The target is the small ribosomal subunit protein bS20c from Rhodymeniophycidae.

Target sequence: MSQISSTTKKKRITLRNRHRNKRYKLSIKVAIKRYLSSVQSSQNNEKISTICQKNLSLVYKRIDKAVKRKVMHQNTASRKKAKLAKIINYTSIN

Starting nanobody, numbered sequentially along the chain: QVQLVESGGGLVQVGGSLRLSCVVSGSISDFLLMGWYRQAPGKRREMVADIFVFGVTLYAGSVKGRFTISRDNAKKTSYLQMNNVKPEDTGVYYCRLVSKSDYWGQGTQVTVSS

Folding the sequences together gives this model.
């Protein structure tokens, strides 16, 4: 019997945390892609910003949840939100 | 001063492959997306592929599964791998960079022949 008890517990805790963090990160990634897809399919008018803003609000909500659960640091979250908000202004290529 | 230089355009047979490159010269303080757009004769310019900050990629429906956009940050280069090309892929391909400003390359011609 190796020194499995302590090493196995550390391995299980590490895997559990990795899986939980991956789920939060995936949830954010899905929301970001939905938002960016709505920005890309914009029809170059004011009504399009309502759909994009609703999707962006969802991204913010999921980022905030990840910060609350300590999956993402607050400084990282602030930078992501700021960059994502800027992208809505570049919807009008063709 | 920021400049975008495309390369890799040319003549390609239907079903063939081509790889476009776009090198960014100059200083970039912030980066939101790099993209590839195309314009066929008599048509308006359309998005082909975008790669956003954080690595999210989006594709036009007509190229999904055939084209792949990627980025090499160390080389300040964006790539468009075009596989299984079709006649409708013919056009001038433009590289785009969005940061503080909206930058465009001069374009590279891609011609798909049967």
């Amino acid at each position: 019997m190796s020194q499995i008890s302590s090493t196995t517990k550390k391995k299980r805790i590490t895997l559990r945390n990795r899986h939980r963090n991956k789920r939060y990160k995936l949830s954010i990634k899905v929301a970001i892609k939905r938002y960016l897809s709505s920005v890309q399919s914009s029809q170059n008018n004011e009504k399009i910003s309502t759909i994009c803003q609703k999707n962006l609000s969802l991204v913010y909500k999921r980022i905030d949840k990840a910060v609350k659960r300590k999956v993402m640091h607050q400084n990282t979250a602030s930078r992501k939100k700021a960059k994502l908000a800027k992208i809505i202004n570049y919807t009008s290529i063709n | 001063q920021v400049q975008l230089v495309e390369s890799g355009g040319g003549l390609v047979q239907v079903g063939g492959s081509l790889r476009l490159s776009c090198v960014v010269s100059g200083s970039i303080s912030d980066f939101l997306l790099m993209g590839w757009y195309r314009q066929a004769p008599g048509k308006r310019r359309e998005m082909v592929a975008d790669i956003f900050v954080f690595g999210v990629t989006l594709y036009a429906g007509s190229v999904k599964g055939r084209f792949t956009i990627s980025r090499d940050n160390a080389k300040k280069t964006s790539y468009l791998q075009m596989n299984n090309v079709k006649p409708e892929d013919t056009g001038v391909y433009y590289c785009r960079l969005v940061s503080k400003s909206d930058y465009w390359g001069q374009g590279t011609q891609v011609t798909v022949s049967s």

All structures here are computed, as is every judgment that a substitution strengthens, weakens or preserves binding; none is measured.

The first step makes V98→F and K100→G in CDR3, and the variant is predicted to outperform the starting design. V98 packs against target Y90, while the larger phenylalanine covers N89 as well. Position 100 gives up a backbone hydrogen bond to target Y90, and binder L32, V53 and L58 each lose a contact. Broader aromatic packing may outweigh these losses, though the substitutions are not tested separately. This becomes the working design.

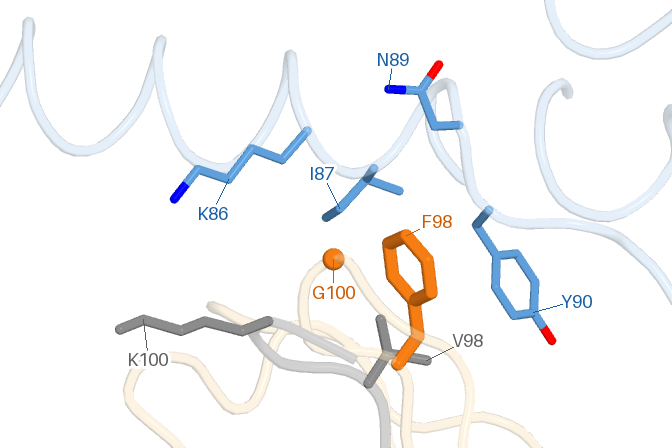
V98→F and K100→G near target N89 and Y90, with old side chains gray, new ones orange and target residues blue. Here and below, any dashes link polar atoms that lie close in one sampled model; the description keeps to bonds found in a majority of the models.

With L33→I in CDR1, D50→Y in CDR2 and F98→R in CDR3, predicted binding is worse than the working design's. Position 33 shifts from target Y90 to I87. Tyrosine 50 trades a hydrogen bond to target Q40 for packing on Q40 and I93 and a bond to the I93 backbone. Arginine 98 bonds to the backbone of target Y90 and S92 but loses the ring's packing, and binder D30 loses its salt bridge to target K83. The new bonds apparently do not repay the losses.

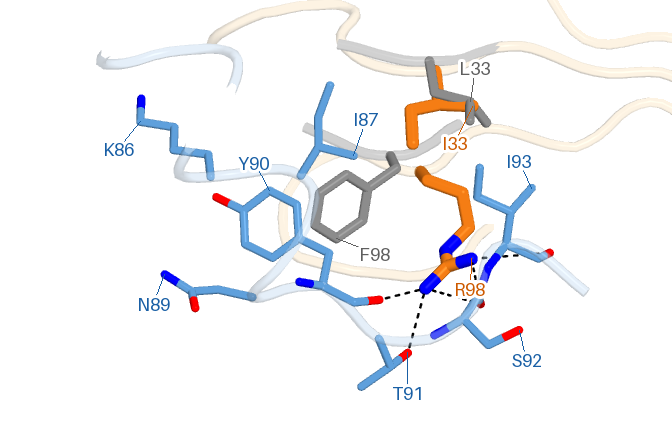
F98→R and L33→I near target I87, N89, Y90 and S92.

Modelled engagement of the target wanes sharply with L58→N in CDR2 and R96→L in CDR3, and no reliable complex emerges. In the working design, L58 lies against target S37 and Q40, while R96 packs on target Y90 and hydrogen-bonds to both it and the T91 backbone. Leucine's side chain cannot make those bonds, and asparagine offers less nonpolar surface, so either could be responsible.

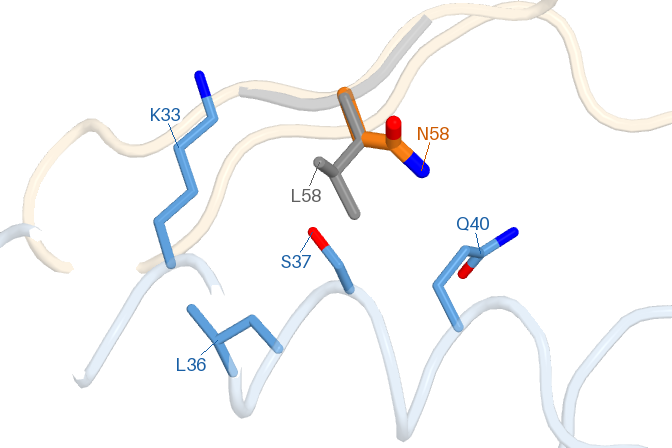
L58→N, overlaid on the earlier pose, near target L36, S37 and Q40.

Carrying F52→Y and T57→I in CDR2 and S99→D in CDR3, the binder improves in predicted binding. The ring at 52 still rests on target L36 and I87, position 57 still only grazes target K33, and 99 has no lasting contact before or after. Binder D30 even loses its salt bridge to target K86. The contacts do not explain the gain, but all three substitutions enter the working design.

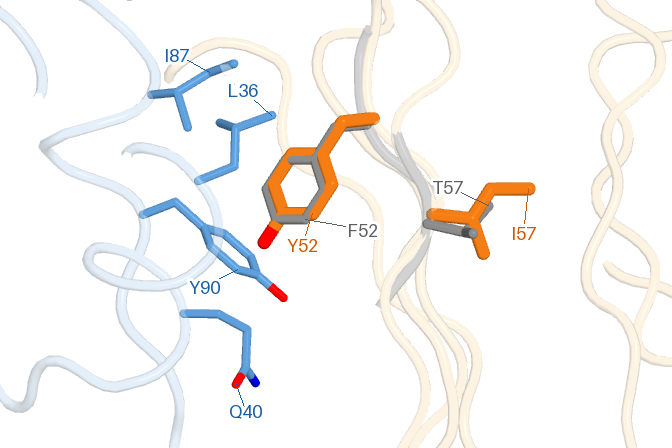
F52→Y and T57→I, with target L36, Q40, I87 and Y90.

Pairing D30→W in CDR1 with R96→W lowers predicted affinity greatly, and the binder cannot be placed with confidence. The substitutions remove D30's salt bridge to target K83 and the arginine that holds target Y90 and T91. A bulky, rigid indole is probably a poor stand-in for arginine's flexible reach and multiple hydrogen-bond donors.

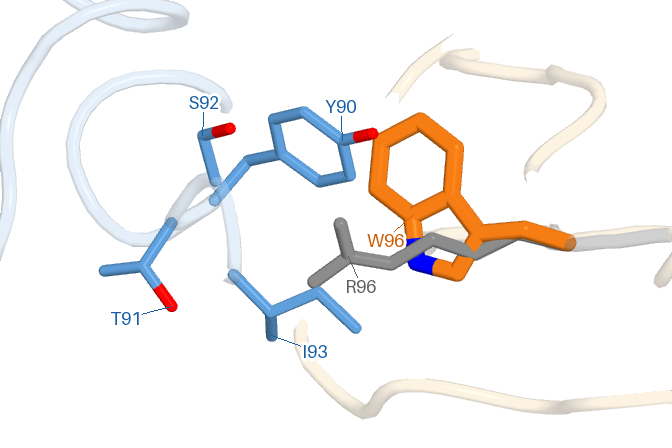
R96→W, overlaid on the earlier pose, near target Y90 and T91.

The interface with D50→G and F54→S, both in CDR2, is likely far worse than the working design's, again without a trustworthy pose. D50 hydrogen-bonds to target Y90 at this stage, and F54 packs among target K80, K83 and L84. Lysine's long hydrocarbon stem makes a good surface for a ring, and serine is presumably too small to cover it. Glycine removes the polar contact at the same time.

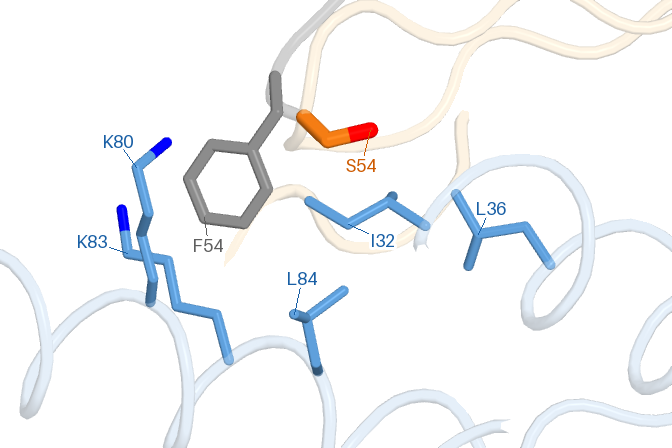
F54→S, overlaid on the earlier pose, near target K80, K83 and L84.

For F54→Y with D102→N in CDR3, computed binding roughly parallels the working design's. Tyrosine keeps the packing on target K80, K83 and L84, suggesting that this site accepts a ring with or without a hydroxyl. Position 102 brushes target Y90 before, and Y90 and T91 after. Neither substitution is kept.

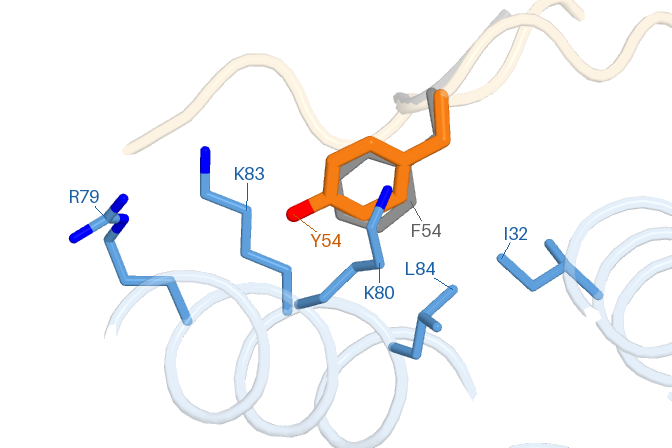
F54→Y near target K80, K83 and L84.

According to the prediction, the variant with F31→I in CDR1 and L58→F binds better than the working design. Position 31 has no stable target contact in either form. L58 by now packs only on target Q40, whereas phenylalanine spans L36, S37 and Q40 along the helix. Binder Y52 adds packing on target Q40 and Y90, and F54 reaches target I32, although the binder's D30 salt bridge and M47 contact disappear. A closer aromatic fit across CDR2 is a plausible cause, but an indirect effect of I31 cannot be excluded. Both substitutions join the working design.

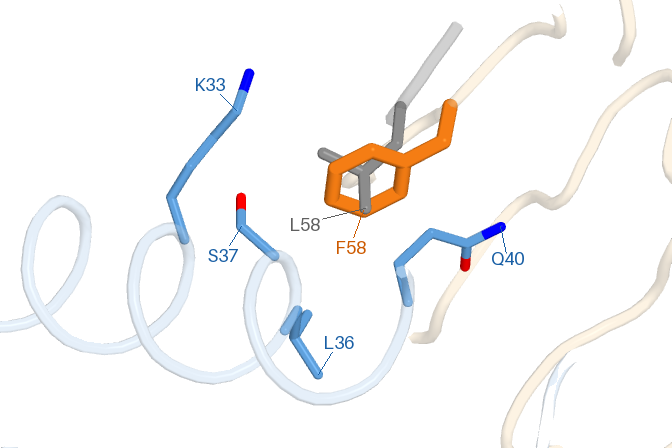
L58→F near target L36, S37 and Q40.

With L32→G in CDR1 and R96→V, predicted engagement falls steeply and no credible bound arrangement remains. Binder L32 packs against target K83, K86 and I87, a surface that glycine has no side chain to cover. Valine is too short and nonpolar to reproduce R96's bonds to target Y90 and T91. Two separate supports are probably lost at once.

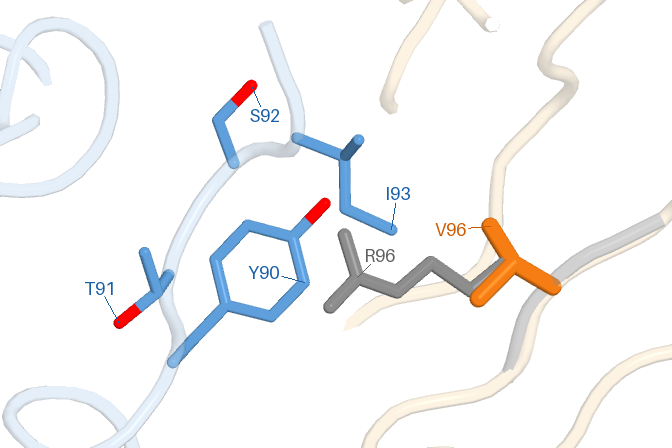
R96→V, overlaid on the earlier pose, near target Y90 and T91.

Given L32→I and F58→E, the binder is severely impaired in modelled binding and docks differently. Its residue 32 leaves target K83, K86 and I87 for target I32 and L36. Glutamate 58 abandons the ring's site on target L36, S37 and Q40 and forms a salt bridge with K86. That bridge belongs to a much poorer complex, so matching the target's positive charge does not appear to replace the original packing.

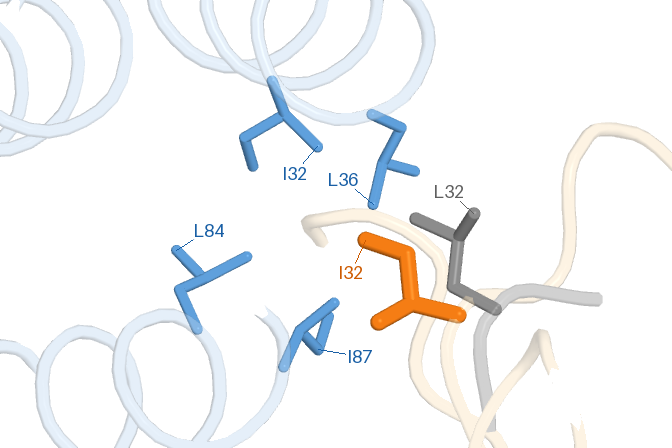
L32→I, with the two binders overlaid, near target I32, L36, L84 and I87.

Y52→S together with R96→F sharply lowers predicted affinity and changes the pose. Y52 packs on target L36, Q40, I87 and Y90 and hydrogen-bonds to Q40, tying both sides of the site together. Serine reaches only I87, through packing and a backbone bond. Phenylalanine 96 loses the hold on target Y90 and T91 and merely skims K83. Keeping a hydroxyl at 52 and bulk at 96 seems insufficient.

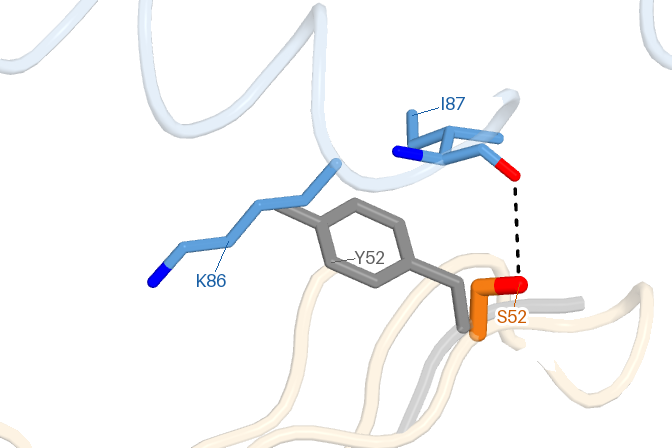
Y52→S, with the two binders overlaid, near target K86 and I87.

The interface after F54→K and D99→N is expected to be much weaker, and the binder sits differently. F54 now packs on target I32, K80 and L84, and D99 lightly touches target K86; neither replacement finds a steady partner. Lysine at 54 removes the ring and brings positive charge toward a lysine-rich patch, which seems the likelier cause, though the two substitutions are not separated.

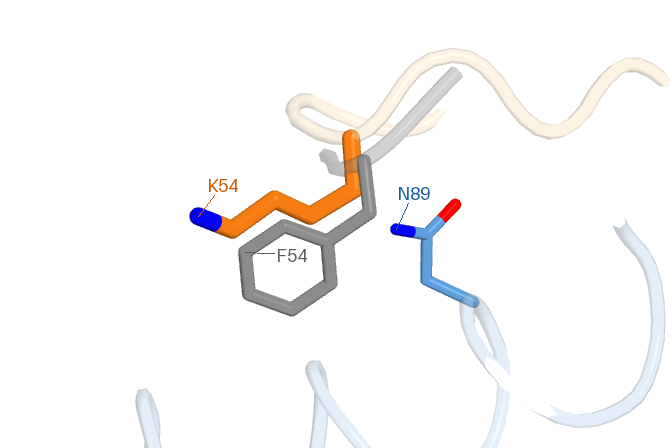
F54→K, with the two binders overlaid and target N89 drawn.

The Y52→F and R96→G variant is predicted to underperform the working design by a wide margin, with no dependable pose. Phenylalanine cannot make Y52's hydrogen bond to target Q40, but it occupied this position in earlier designs that formed a modelled complex. Suspicion therefore falls more on glycine 96, which removes the entire side chain holding target Y90 and T91.

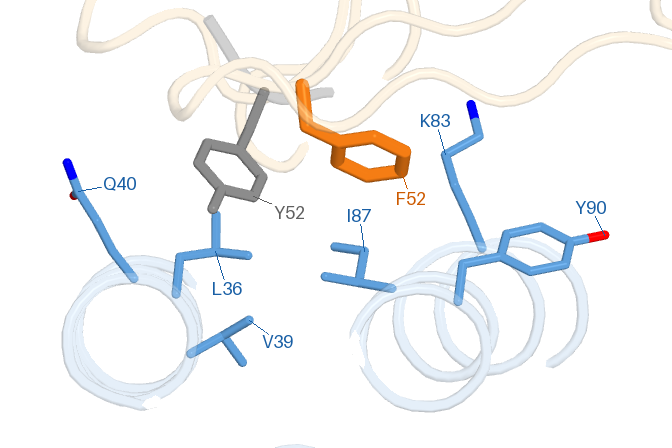
Y52→F near target L36, Q40, I87 and Y90.

By the prediction, D30→E with D50→G binds worse than the working design. The longer glutamate turns a glancing contact with target K83 into packing and a salt bridge. Glycine, however, gives up D50's hydrogen bonds to target Q40 and Y90, and binder Y37 and R96 also lose their bonds to Y90. This suggests that D50 helps organize a polar network worth more than the added salt bridge.

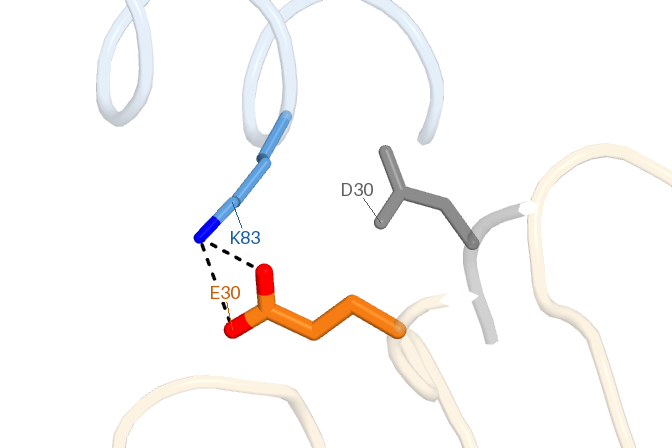
D30→E beside target K83.

Computed engagement drops heavily with R96→K and F98→G, and the binder adopts another pose. R96's contacts with target Y90 and T91 vanish, as does F98's packing on N89 and Y90, and neither new residue holds the target steadily. Lysine preserves the charge but lacks arginine's flat, multi-donor tip. Because the neighboring ring goes too, this step cannot show whether lysine alone would serve.

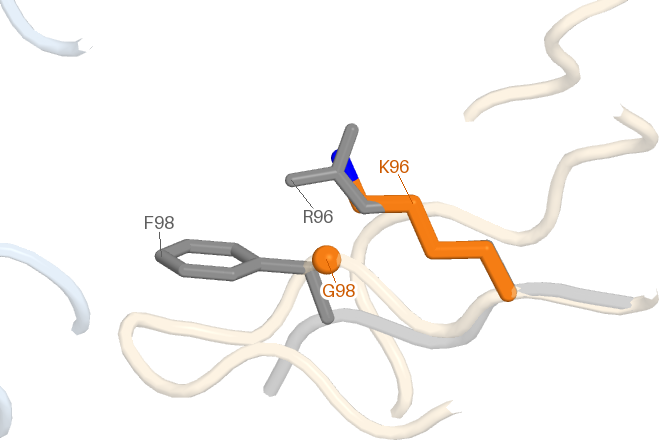
R96→K and F98→G, with the two binders overlaid.

Bearing L33→W and F54→S, the binder is far poorer in predicted binding and is repositioned. Its residue 33 leaves target Y90 and packs on target I32, K80 and K83, largely the patch that F54 vacates. Serine 54 makes only slight contact with target L36 and Q40. Supplying a ring from another loop apparently does not rescue the interface.

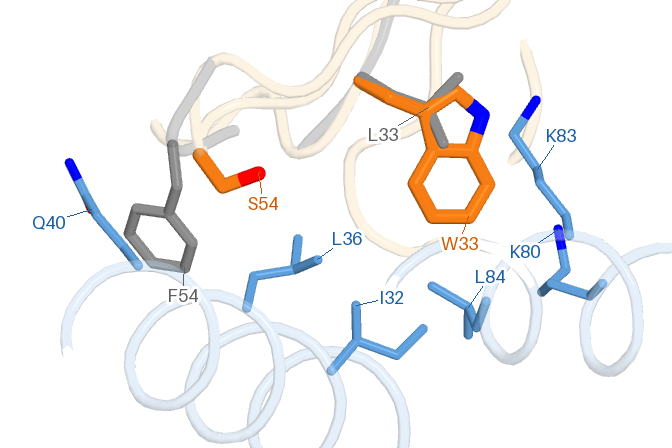
F54→S and L33→W, with the two binders overlaid, near target I32, L36, Q40, K80 and K83.

The effect of L33→V with R96→Q is a large fall in predicted affinity, leaving no convincing complex. Binder L33 and R96 both pack on target Y90, and both replacements are shorter. Glutamine can donate hydrogen bonds, but it is uncharged and may not reach Y90 and the T91 backbone together.

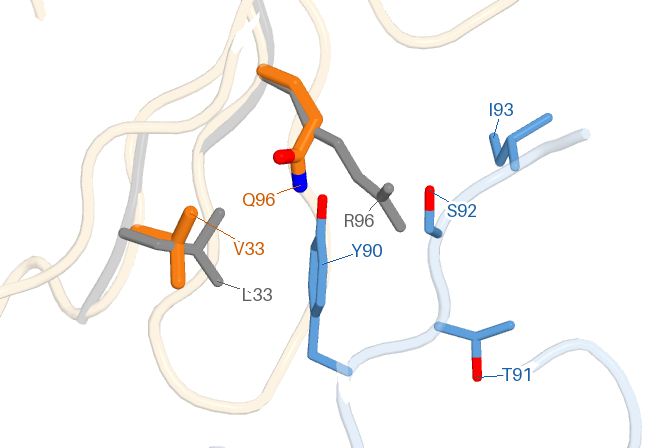
R96→Q and L33→V, overlaid on the earlier pose, near target Y90 and T91.

With D30→A, D50→F and the CDR2 substitution V56→W, the modelled interface is likely far inferior to the working design's. Position 30 still just brushes target K83. Phenylalanine 50 packs on target Y90 but forfeits the hydrogen bonds to Q40 and Y90. Tryptophan 56 extends valine's contact with target L36 to K29, I32 and K33, yet binder Y52, F54 and F98 lose packing on target Y90, I32 and N89, respectively. The added bulk may displace rings that already fit well.

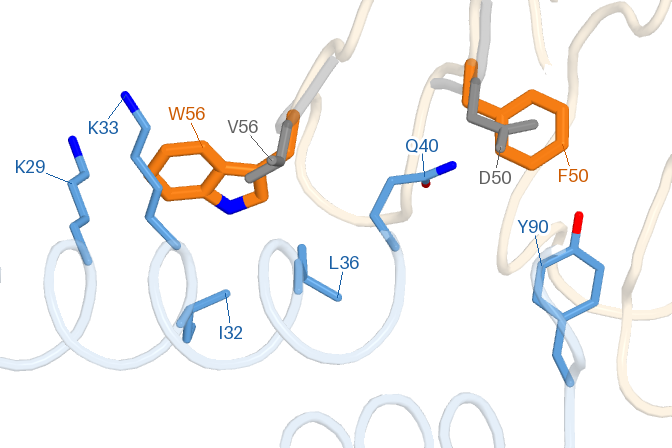
V56→W and D50→F near target K29, I32, K33, L36, Q40 and Y90.

The best design overall is the working design from the eighth step, which carries F31→I, F52→Y, T57→I, L58→F, V98→F, S99→D and K100→G. It has a confidently modelled interface and is predicted to bind far better than the start.

Final sequence: QVQLVESGGGLVQVGGSLRLSCVVSGSISDILLMGWYRQAPGKRREMVADIYVFGVIFYAGSVKGRFTISRDNAKKTSYLQMNNVKPEDTGVYYCRLFDGSDYWGQGTQVTVSS

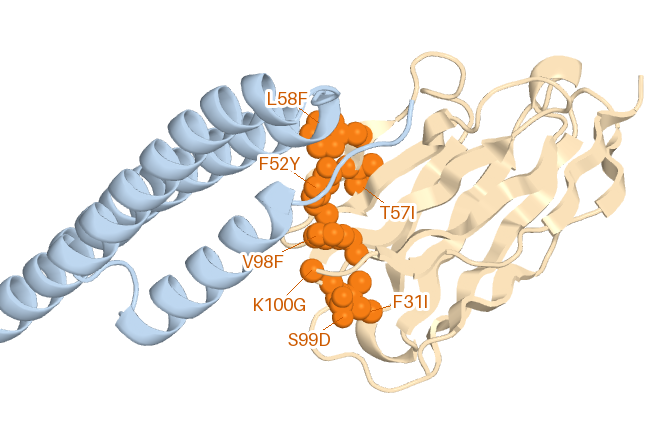
The final complex, with the target pale blue, the binder pale orange and side chains that differ from the start as orange spheres.

The predictions favor a binder that surrounds target Y90 and lays aromatic rings on the adjacent helices. Around Y90, binder L33, Y52, R96 and F98 provide packing, while D50, R96 and framework Y37 provide hydrogen bonds. Arginine at 96 and aspartate at 50 are the residues to keep: every variant replacing either fares worse, although each also carries another substitution. Just beyond, binder Y37 and W104 pack on target I93.

On the helices, the predictions favor tyrosine at binder position 52 over target L36, Q40 and I87, phenylalanine or tyrosine at 54 against target K80 and L84, and phenylalanine at 58 along target L36, S37 and Q40. Leucine at binder position 32 covers target K83, K86 and I87, and a modest valine at 56 suffices against target L36. They disfavor small or charged replacements for these rings, extra bulk at 50 and 56 together, and salt bridges to the target's lysines gained at the expense of packing or the hydrogen bonds around Y90.